# A minibinder against the acid stress chaperone HdeA

The surface this binder covers is made of two helical stretches, the loop between them and a separate loop nearer the start of the chain. It belongs to the acid stress chaperone HdeA from Mycobacteriaceae, and it mixes acidic, basic and small side chains. The binder is a 90-residue helical protein that faces it mainly with its second and third helices.

Target sequence: MKRLAVAVAASTMVLISGCSGASNDGGDTTCKDFLAMRVNDKDAAVAKMLKRREARNASTGDVDDKRTLLIGLCQPDDKQGTKISDLA

Starting binder: AIAEVLRAREALLAAHPSEELEFHFNVIENDIENFVRDAPNPKLKGEAVRKFLYAIRKFLNFLRDFGISPETIEEFKRLLLQIIEEYAGN

Co-folded model of the target and the binder:
């Protein structure tokens, strides 16, 4: 009847202002920005790109594999302005 | 337990509007779908459990990094592990 544990958690000390975070550009993210992201942000960008491309949610394995591939593909200096969706 | 995860997703996103949170939920939800599909098949069950446990660990670590309270994270852990029992416990 009264399992509001998840709702109670909404009142916890979450100091991160989720509404003010950087927007997720997905596949439009440049290599420069992608390489500078924290892993969780990289994964969110990859997930958004894959969902738009495939019209369905990606799995954890799909996201891990693509992130690893993109980190490698984004290394060259001449790729820093390239969108990740154009590389993989 | 799946319905409970989906209700908890709605509550958490209402409290913390974030594309980062939304896409991490989208990913674990696909892992749930894959697990429910594969776990009843004895040939696939072991790998399905291994993959889903990995996905659960990454998702719970993400929730911690995102700043979700330990109490809420434990509830998600309980629900996600309950899915394993429901679909792979036979």
């Amino acid at each position: 009847m009264k399992r509001l544990a998840v709702a109670v958690a909404a009142s916890t000390m979450v100091l991160i202002s989720g509404c003010s975070g950087a927007s997720n550009d997905g596949g439009d993210t440049t290599c420069k920005d992608f390489l500078a992201m924290r892993v969780n942000d990289k994964d969110a960008a990859v997930a958004k790109m894959l969902k738009r491309r495939e019209a369905r949610n990606a799995s954890t394995g799909d996201v891990d594999d693509k992130r690893t591939l993109l980190i490698g593909l984004c290394q060259p200096d001449d790729k820093q302005g390239t969108k990740i969706s154009d590389l993989a | 337990a799946i319905a409970e995860v989906l209700r908890a997703r709605e509550a958490l996103l209402a409290a913390h509007p974030s594309e980062e949170l939304e896409f991490h939920f989208n990913v674990i939800e696909n892992d749930i779908e894959n697990f429910v599909r594969d776990a009843p098949n004895p040939k696939l069950k072991g790998e399905a459990v291994r993959k889903f446990l990995y996905a659960i660990r990454k998702f719970l670590n993400f929730l911690r990094d995102f700043g979700i309270s330990p109490e809420t994270i434990e509830e998600f852990k309980r629900l996600l592990l309950q899915i394993i029992e429901e679909y792979a416990g036979n």

Every structure and binding outcome here is computed, not measured. Each trial alters the current lead, the best design so far, and is compared with it.

## Around the target's Asn57 loop and Lys48

Q: Trial 1 puts aspartate in place of binder Asn30 and glutamine in place of Lys58. Asn30 lies along target Asn57, Ala58 and Ser59, hydrogen bonding to the Asn57 backbone. Lys58, on the third helix, forms salt bridges with target Asp43 and Asp64, near Arg67. What happens?

A: The pair is predicted to be strongly deleterious, and the starting design remains the lead. The variant has no reliable placement on the target. Losing the lysine's charge pairing is a plausible cause, but the two changes cannot be separated.

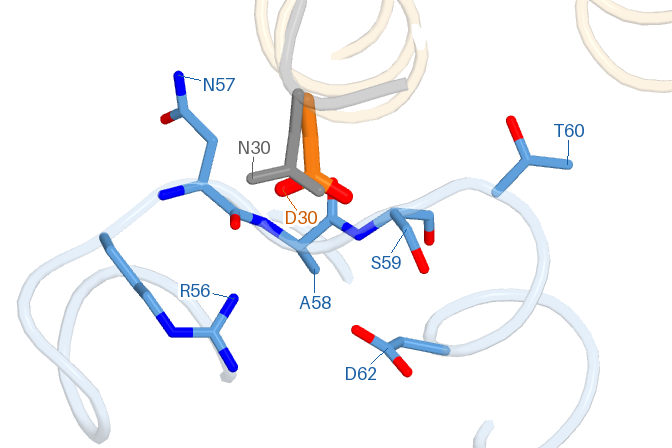
Aspartate in place of Asn30, overlaid on the earlier pose near target Asn57, Ala58 and Ser59, with the old side chain gray, the new one orange and target residues blue. The close-ups each come from a single predicted structure, whose polar contacts are dashed; the text counts only contacts that most of the models share.

Q: Trial 2 has serine in place of binder Ala1, which makes no lasting contact, and aspartate in place of Asn26. That second-helix asparagine rests against target Asn57 and hydrogen bonds to it through the backbone. How does this pair fare?

A: The modelled interaction gets stronger, and both changes are carried forward. Asp26 keeps the Asn57 contacts and adds a salt bridge with target Lys51, while binder Glu19 loses touch with target Asn24. Ser1 makes no lasting contact, so the new charge pair is the likelier explanation, though neither change is tried alone.

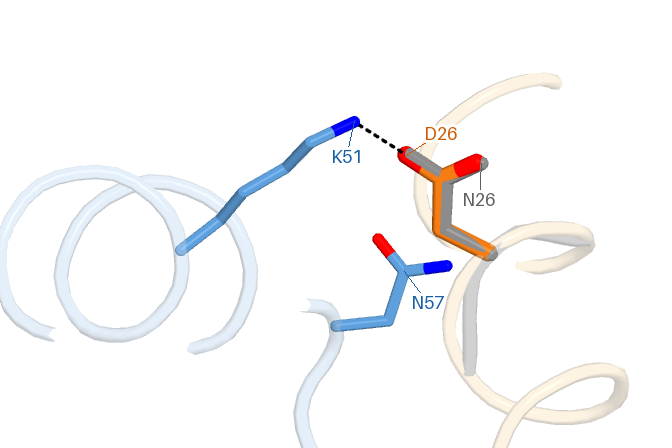
Aspartate in place of Asn26 beside target Lys51 and Asn57, with the old binder overlaid on the new pose.

Q: Binder Glu19, early in the second helix, forms a salt bridge with target Lys48. What comes of methionine in place of Glu19 in trial 3?

A: This variant is expected to be a weaker binder, so glutamate stays. The uncharged methionine finds no consistent partner, although the contacts alone do not establish why the design suffers.

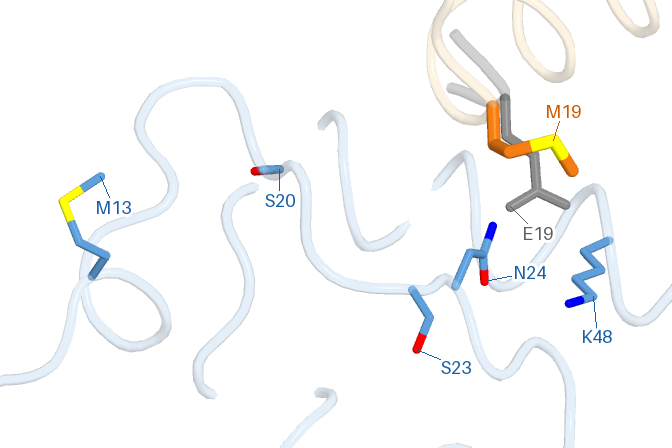
Methionine in place of Glu19, with target Ser23, Asn24 and Lys48.

Q: Trial 4 uses glutamate in place of binder Asp26, which touches target Asn57 and pairs with Lys51. What does one extra methylene group do?

A: The modelled interaction gets much weaker, and aspartate is retained. Glu26 still pairs with Lys51 and keeps the Asn57 contacts, so the contacts do not explain the drop. Matching the charge is evidently not enough here.

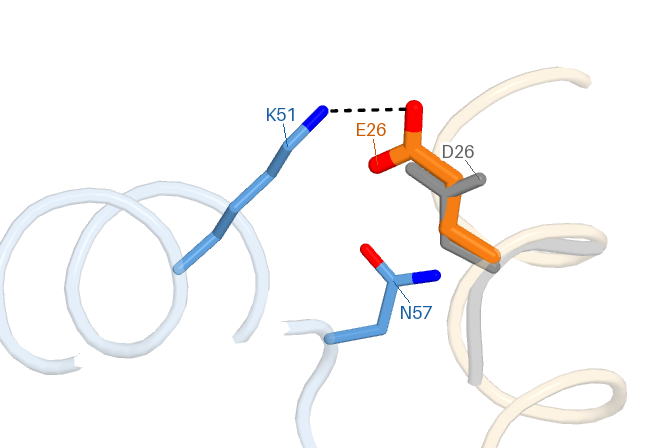
Glutamate in place of Asp26, with target Lys51 and Asn57.

Q: Binder Ala55, on the third helix, sits against target Thr60. What follows from glycine in place of Ala55 in trial 5?

A: The change is predicted to be deleterious and is dropped. Gly55 only grazes Thr60, and binder Asp31 no longer rests on target Ser59. The alanine methyl probably fills a useful space, and glycine may also loosen the helix.

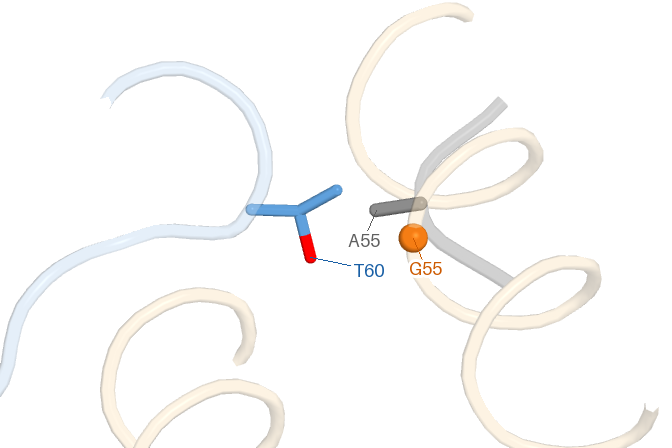
Glycine in place of Ala55, opposite target Thr60.

## The target's Asn40 to Lys51 helix, and Thr60

Q: Trial 6 places glutamate in place of binder Phe23, whose ring projects from the second helix onto target Ala47 and Lys48. How does an acid compare with an aromatic ring?

A: A stronger binder is expected, and this becomes the current lead. Glu23 lies against target Ala44 and Lys48 and forms a salt bridge with Lys51, while binder Glu19 regains contact with target Asn24. With two lysines nearby, this patch probably suits a negative charge better than a hydrophobic ring.

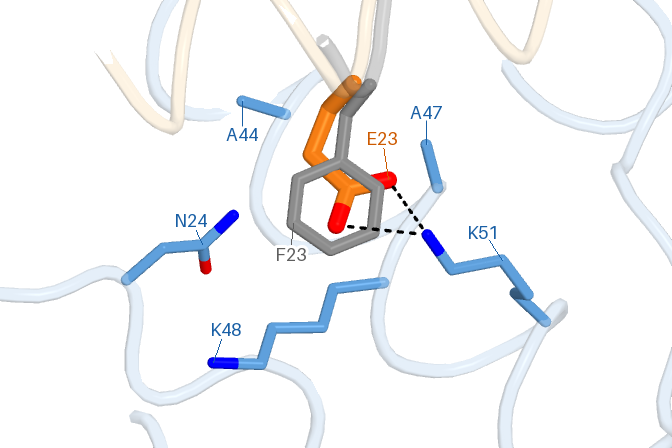
Glutamate in place of Phe23, with target Ala44, Ala47, Lys48 and Lys51.

Q: Trial 7 combines threonine in place of binder Glu19 with tyrosine in place of His24. Glu19 pairs with target Lys48 and hydrogen bonds to the Asn24 backbone. His24 rests on target Asn40 and hydrogen bonds to its backbone. What is the result?

A: The modelled interaction gets far weaker, and neither change is kept. Thr19 holds no regular contact, Tyr24 merely brushes target Asn40 and Ala44, and binder Glu23 leaves Ala44. New contacts from binder Lys58 and Phe62 apparently do not compensate. The lost polar bonds may be responsible, but neither change can be singled out.

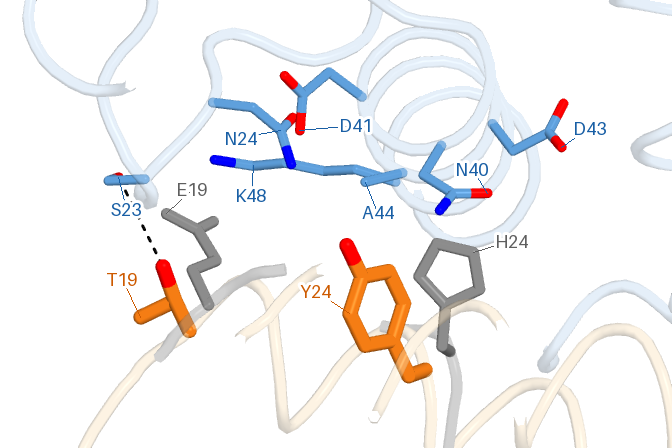
Tyrosine in place of His24 and threonine in place of Glu19, with target Asn24, Asn40, Ala44 and Lys48.

Q: Trial 8 has aspartate in place of binder Glu20 and lysine in place of Asp31. Glu20 sits near a like charge, target Asp41. Asp31 lies against target Ser59 and Thr60, hydrogen bonding to both the backbone and side chain of Thr60. What should we expect?

A: Together they are predicted to be highly deleterious, and the lead stands. No dependable binding arrangement emerges. Lysine cannot accept hydrogen bonds as aspartate does, which makes position 31 a suspect, though this trial does not isolate it.

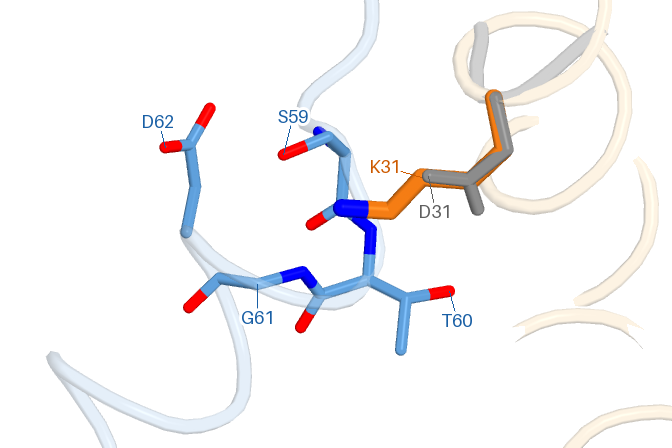
Lysine in place of Asp31, overlaid on the earlier pose beside target Ser59 and Thr60.

Q: What about lysine in place of binder Glu20, reversing the charge next to target Asp41, in trial 9?

A: The change is predicted to be neutral and is not adopted. Lys20 does form a salt bridge with Asp41, and it leans on target Asp41 and Ala44. Perhaps water screens this pair enough that neither attraction nor repulsion counts for much.

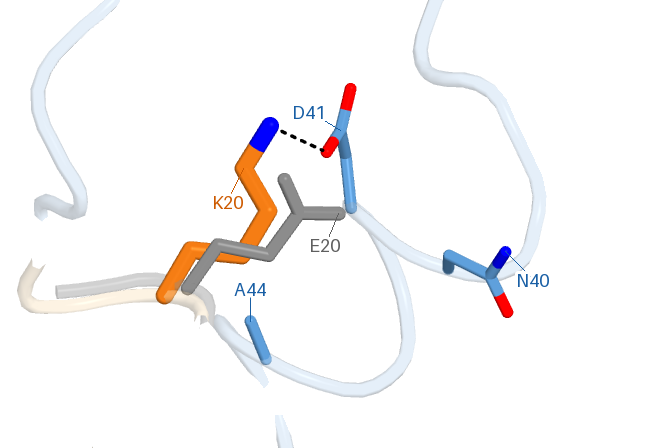
Lysine in place of Glu20, with target Asp41 and Ala44.

Q: Trial 10 tests leucine in place of binder Asp31, the residue that touches target Ser59 and hydrogen bonds to Thr60. How does a nonpolar side chain of similar shape fare?

A: It is expected to be a much weaker binder, so Asp31 stays. Again the binder cannot be placed with confidence, this time after a single change. Neither leucine nor lysine has a side chain that accepts hydrogen bonds, suggesting that the bonds to Thr60 anchor the interface.

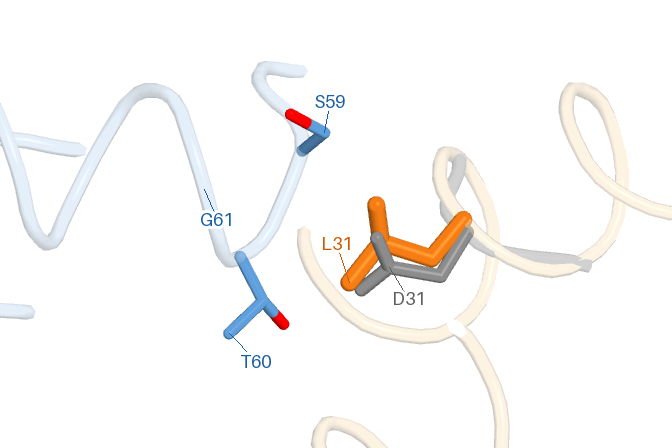
Leucine in place of Asp31, overlaid on the earlier pose beside target Ser59 and Thr60.

## The target's two loops and the helix after Ser59

Q: Binder Asn30 lies along target Asn57, Ala58 and Ser59, with a hydrogen bond to the Asn57 backbone. What happens with glycine in place of Asn30 in trial 11?

A: The change is predicted to be beneficial and joins the current lead. Gly30 makes only glancing contact with Asn57 and Ala58, so added contacts do not explain the gain. Removing the side chain may let the helix settle more comfortably against the loop.

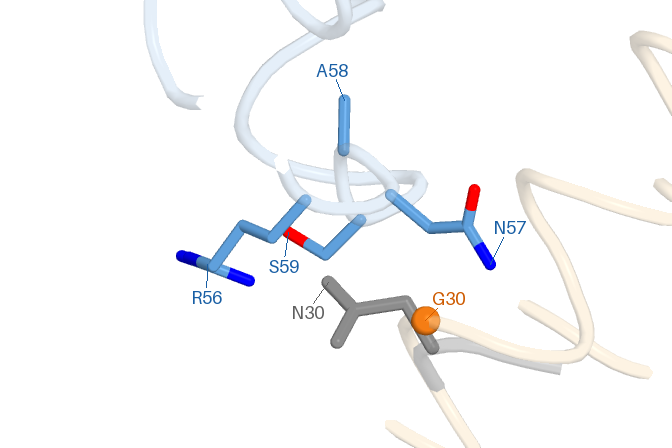
Glycine in place of Asn30, facing target Asn57, Ala58 and Ser59.

Q: Trial 12 puts leucine in place of binder Glu19, which bonds to the backbone of target Asn24 and pairs with Lys48. Does it matter?

A: The modelled interaction stays about the same, and glutamate remains. Leu19 only skims target Ala22, Ser23 and Asn24. The salt bridge thus looks dispensable in this lead, and its loss is an incomplete explanation for the methionine result.

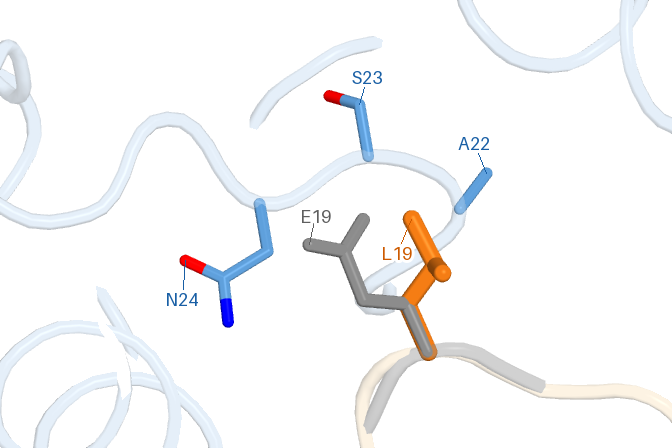
Leucine in place of Glu19 near target Ala22, Ser23 and Asn24, with the old binder overlaid on the new pose.

Q: Binder His24 touches target Asn40 and hydrogen bonds to its backbone. What does arginine in place of His24 do in trial 13?

A: The modelled interaction gets weaker, so histidine is kept. Arg24 reaches instead for a salt bridge with target Asp43 and a hydrogen bond to Thr60. Binder Glu23 and Lys58 gain some contacts, but Lys58 loses target Asp43, Ala55 loses Thr60, and Asp65 loses its bond to Asn40. The long arginine seems to compete with its own neighbours.

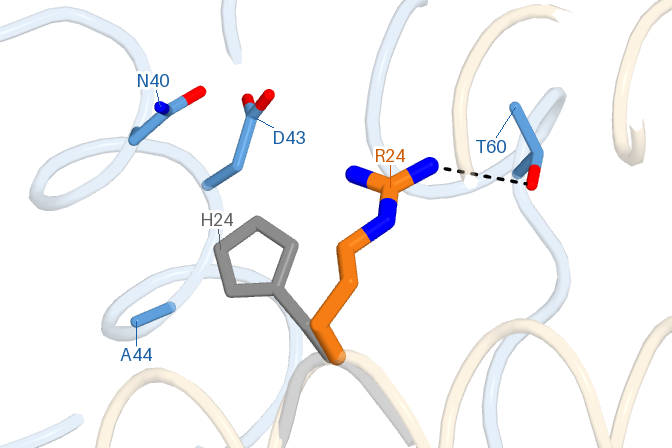
Arginine in place of His24, with target Asn40, Asp43 and Thr60.

Q: Trial 14 tries isoleucine in place of binder Val27, which nestles against target Ser59, Thr60 and Val63. What does the extra carbon change?

A: The effect is predicted to be neutral, and valine stays. Ile27 touches target Ala47, Thr60 and Val63, and binder Glu23 gains contacts with Ala47 and Lys48. Meanwhile, binder Asp26 loses its hydrogen bond to target Asn57, and Lys58 its salt bridge with Asp43. Gains and losses may cancel.

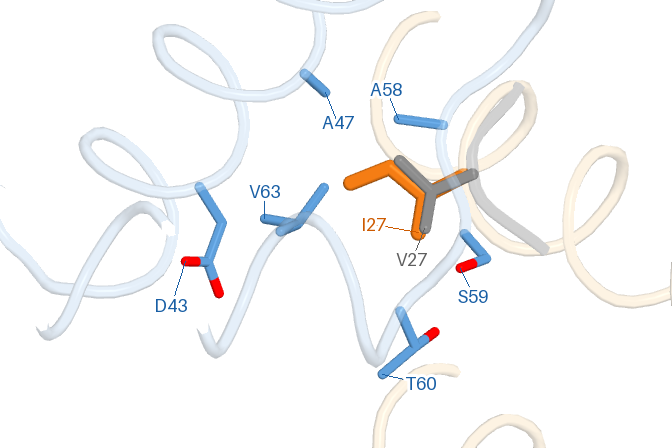
Isoleucine in place of Val27, with target Ala47, Ser59, Thr60 and Val63.

Q: In trial 15, aspartate in place of binder Glu19 shortens the acid that reaches target Asn24 and Lys48. With what effect?

A: Binding is expected to be essentially unchanged, and the lead stands. Asp19 loses Lys48 and just brushes target Ser23 and Asn24. As with leucine, the glutamate's contacts appear to be optional.

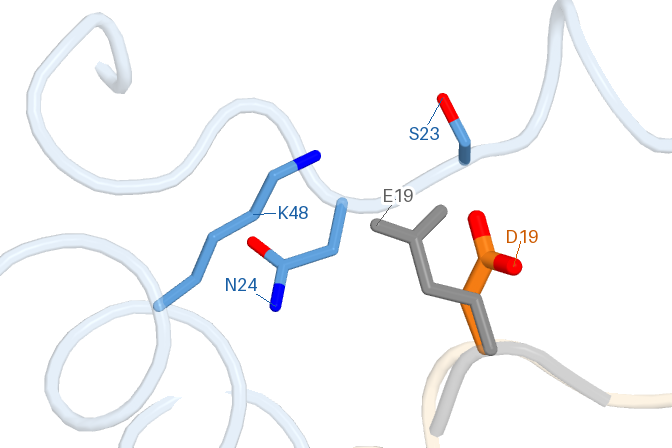
Aspartate in place of Glu19, with target Ser23, Asn24 and Lys48.

Q: Binder Gly30 hardly meets target Asn57 and Ala58. How does glutamine in place of Gly30 fare in trial 16?

A: A weaker binder is expected, and glycine is retained. Gln30 lies along target Asn57, Ala58 and Ser59, much as asparagine did. Both amides touch more of the loop yet do less well than glycine, which suggests crowding.

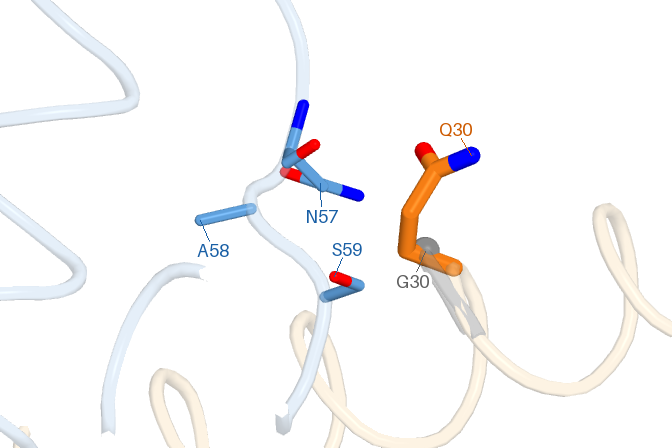
Glutamine in place of Gly30, beside target Asn57, Ala58 and Ser59.

Q: Binder Tyr54, on the third helix, rests on target Thr60 and Asp64 and hydrogen bonds to Asp64. What comes of arginine in place of Tyr54 in trial 17?

A: This is predicted to be neutral and is not carried forward. Despite the nearby acid, Arg54 settles on no target partner. The tyrosine's contacts therefore seem to contribute little.

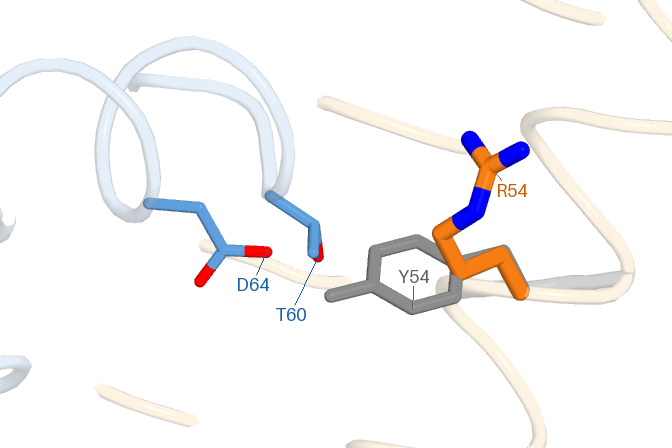
Arginine in place of Tyr54, with target Thr60 and Asp64.

## The whole interface

The best design comes from trial 11. It has serine in place of Ala1, glutamate in place of Phe23, aspartate in place of Asn26 and glycine in place of Asn30. Its interface is modelled with confidence, and it is expected to be a much stronger binder than the starting design.

Final binder: SIAEVLRAREALLAAHPSEELEEHFDVIEGDIENFVRDAPNPKLKGEAVRKFLYAIRKFLNFLRDFGISPETIEEFKRLLLQIIEEYAGN

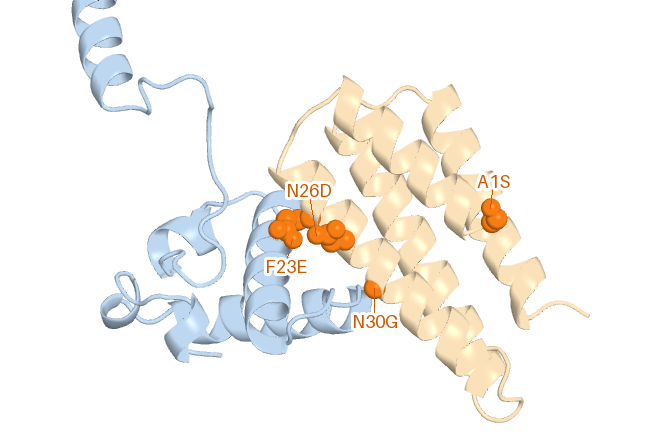
The final complex, with the target pale blue, the binder pale orange and the side chains that differ from the start as orange spheres.

The predictions favor a largely polar binder face. Binder Asp31 appears to anchor it by hydrogen bonding to target Thr60. Target Lys51 is well served by glutamate at binder position 23 and aspartate at 26. Glycine at 30 seems to leave room for the target's Asn57 loop, while alanine at 55 and valine or isoleucine at 27 fit against Thr60. Histidine is preferred at 24, facing target Asn40. Binder Lys58 is probably worth keeping opposite target Asp43 and Asp64, though it is never changed alone.

The predictions disfavor leucine and probably lysine at binder position 31, glutamate at 26, amide side chains at 30, arginine at 24, glycine at 55 and methionine at 19. Positions 20 and 54, and otherwise 19, accept the single changes tried without predicted gain. Here a new salt bridge is favored only in some places, and extra contact can cost more than it brings.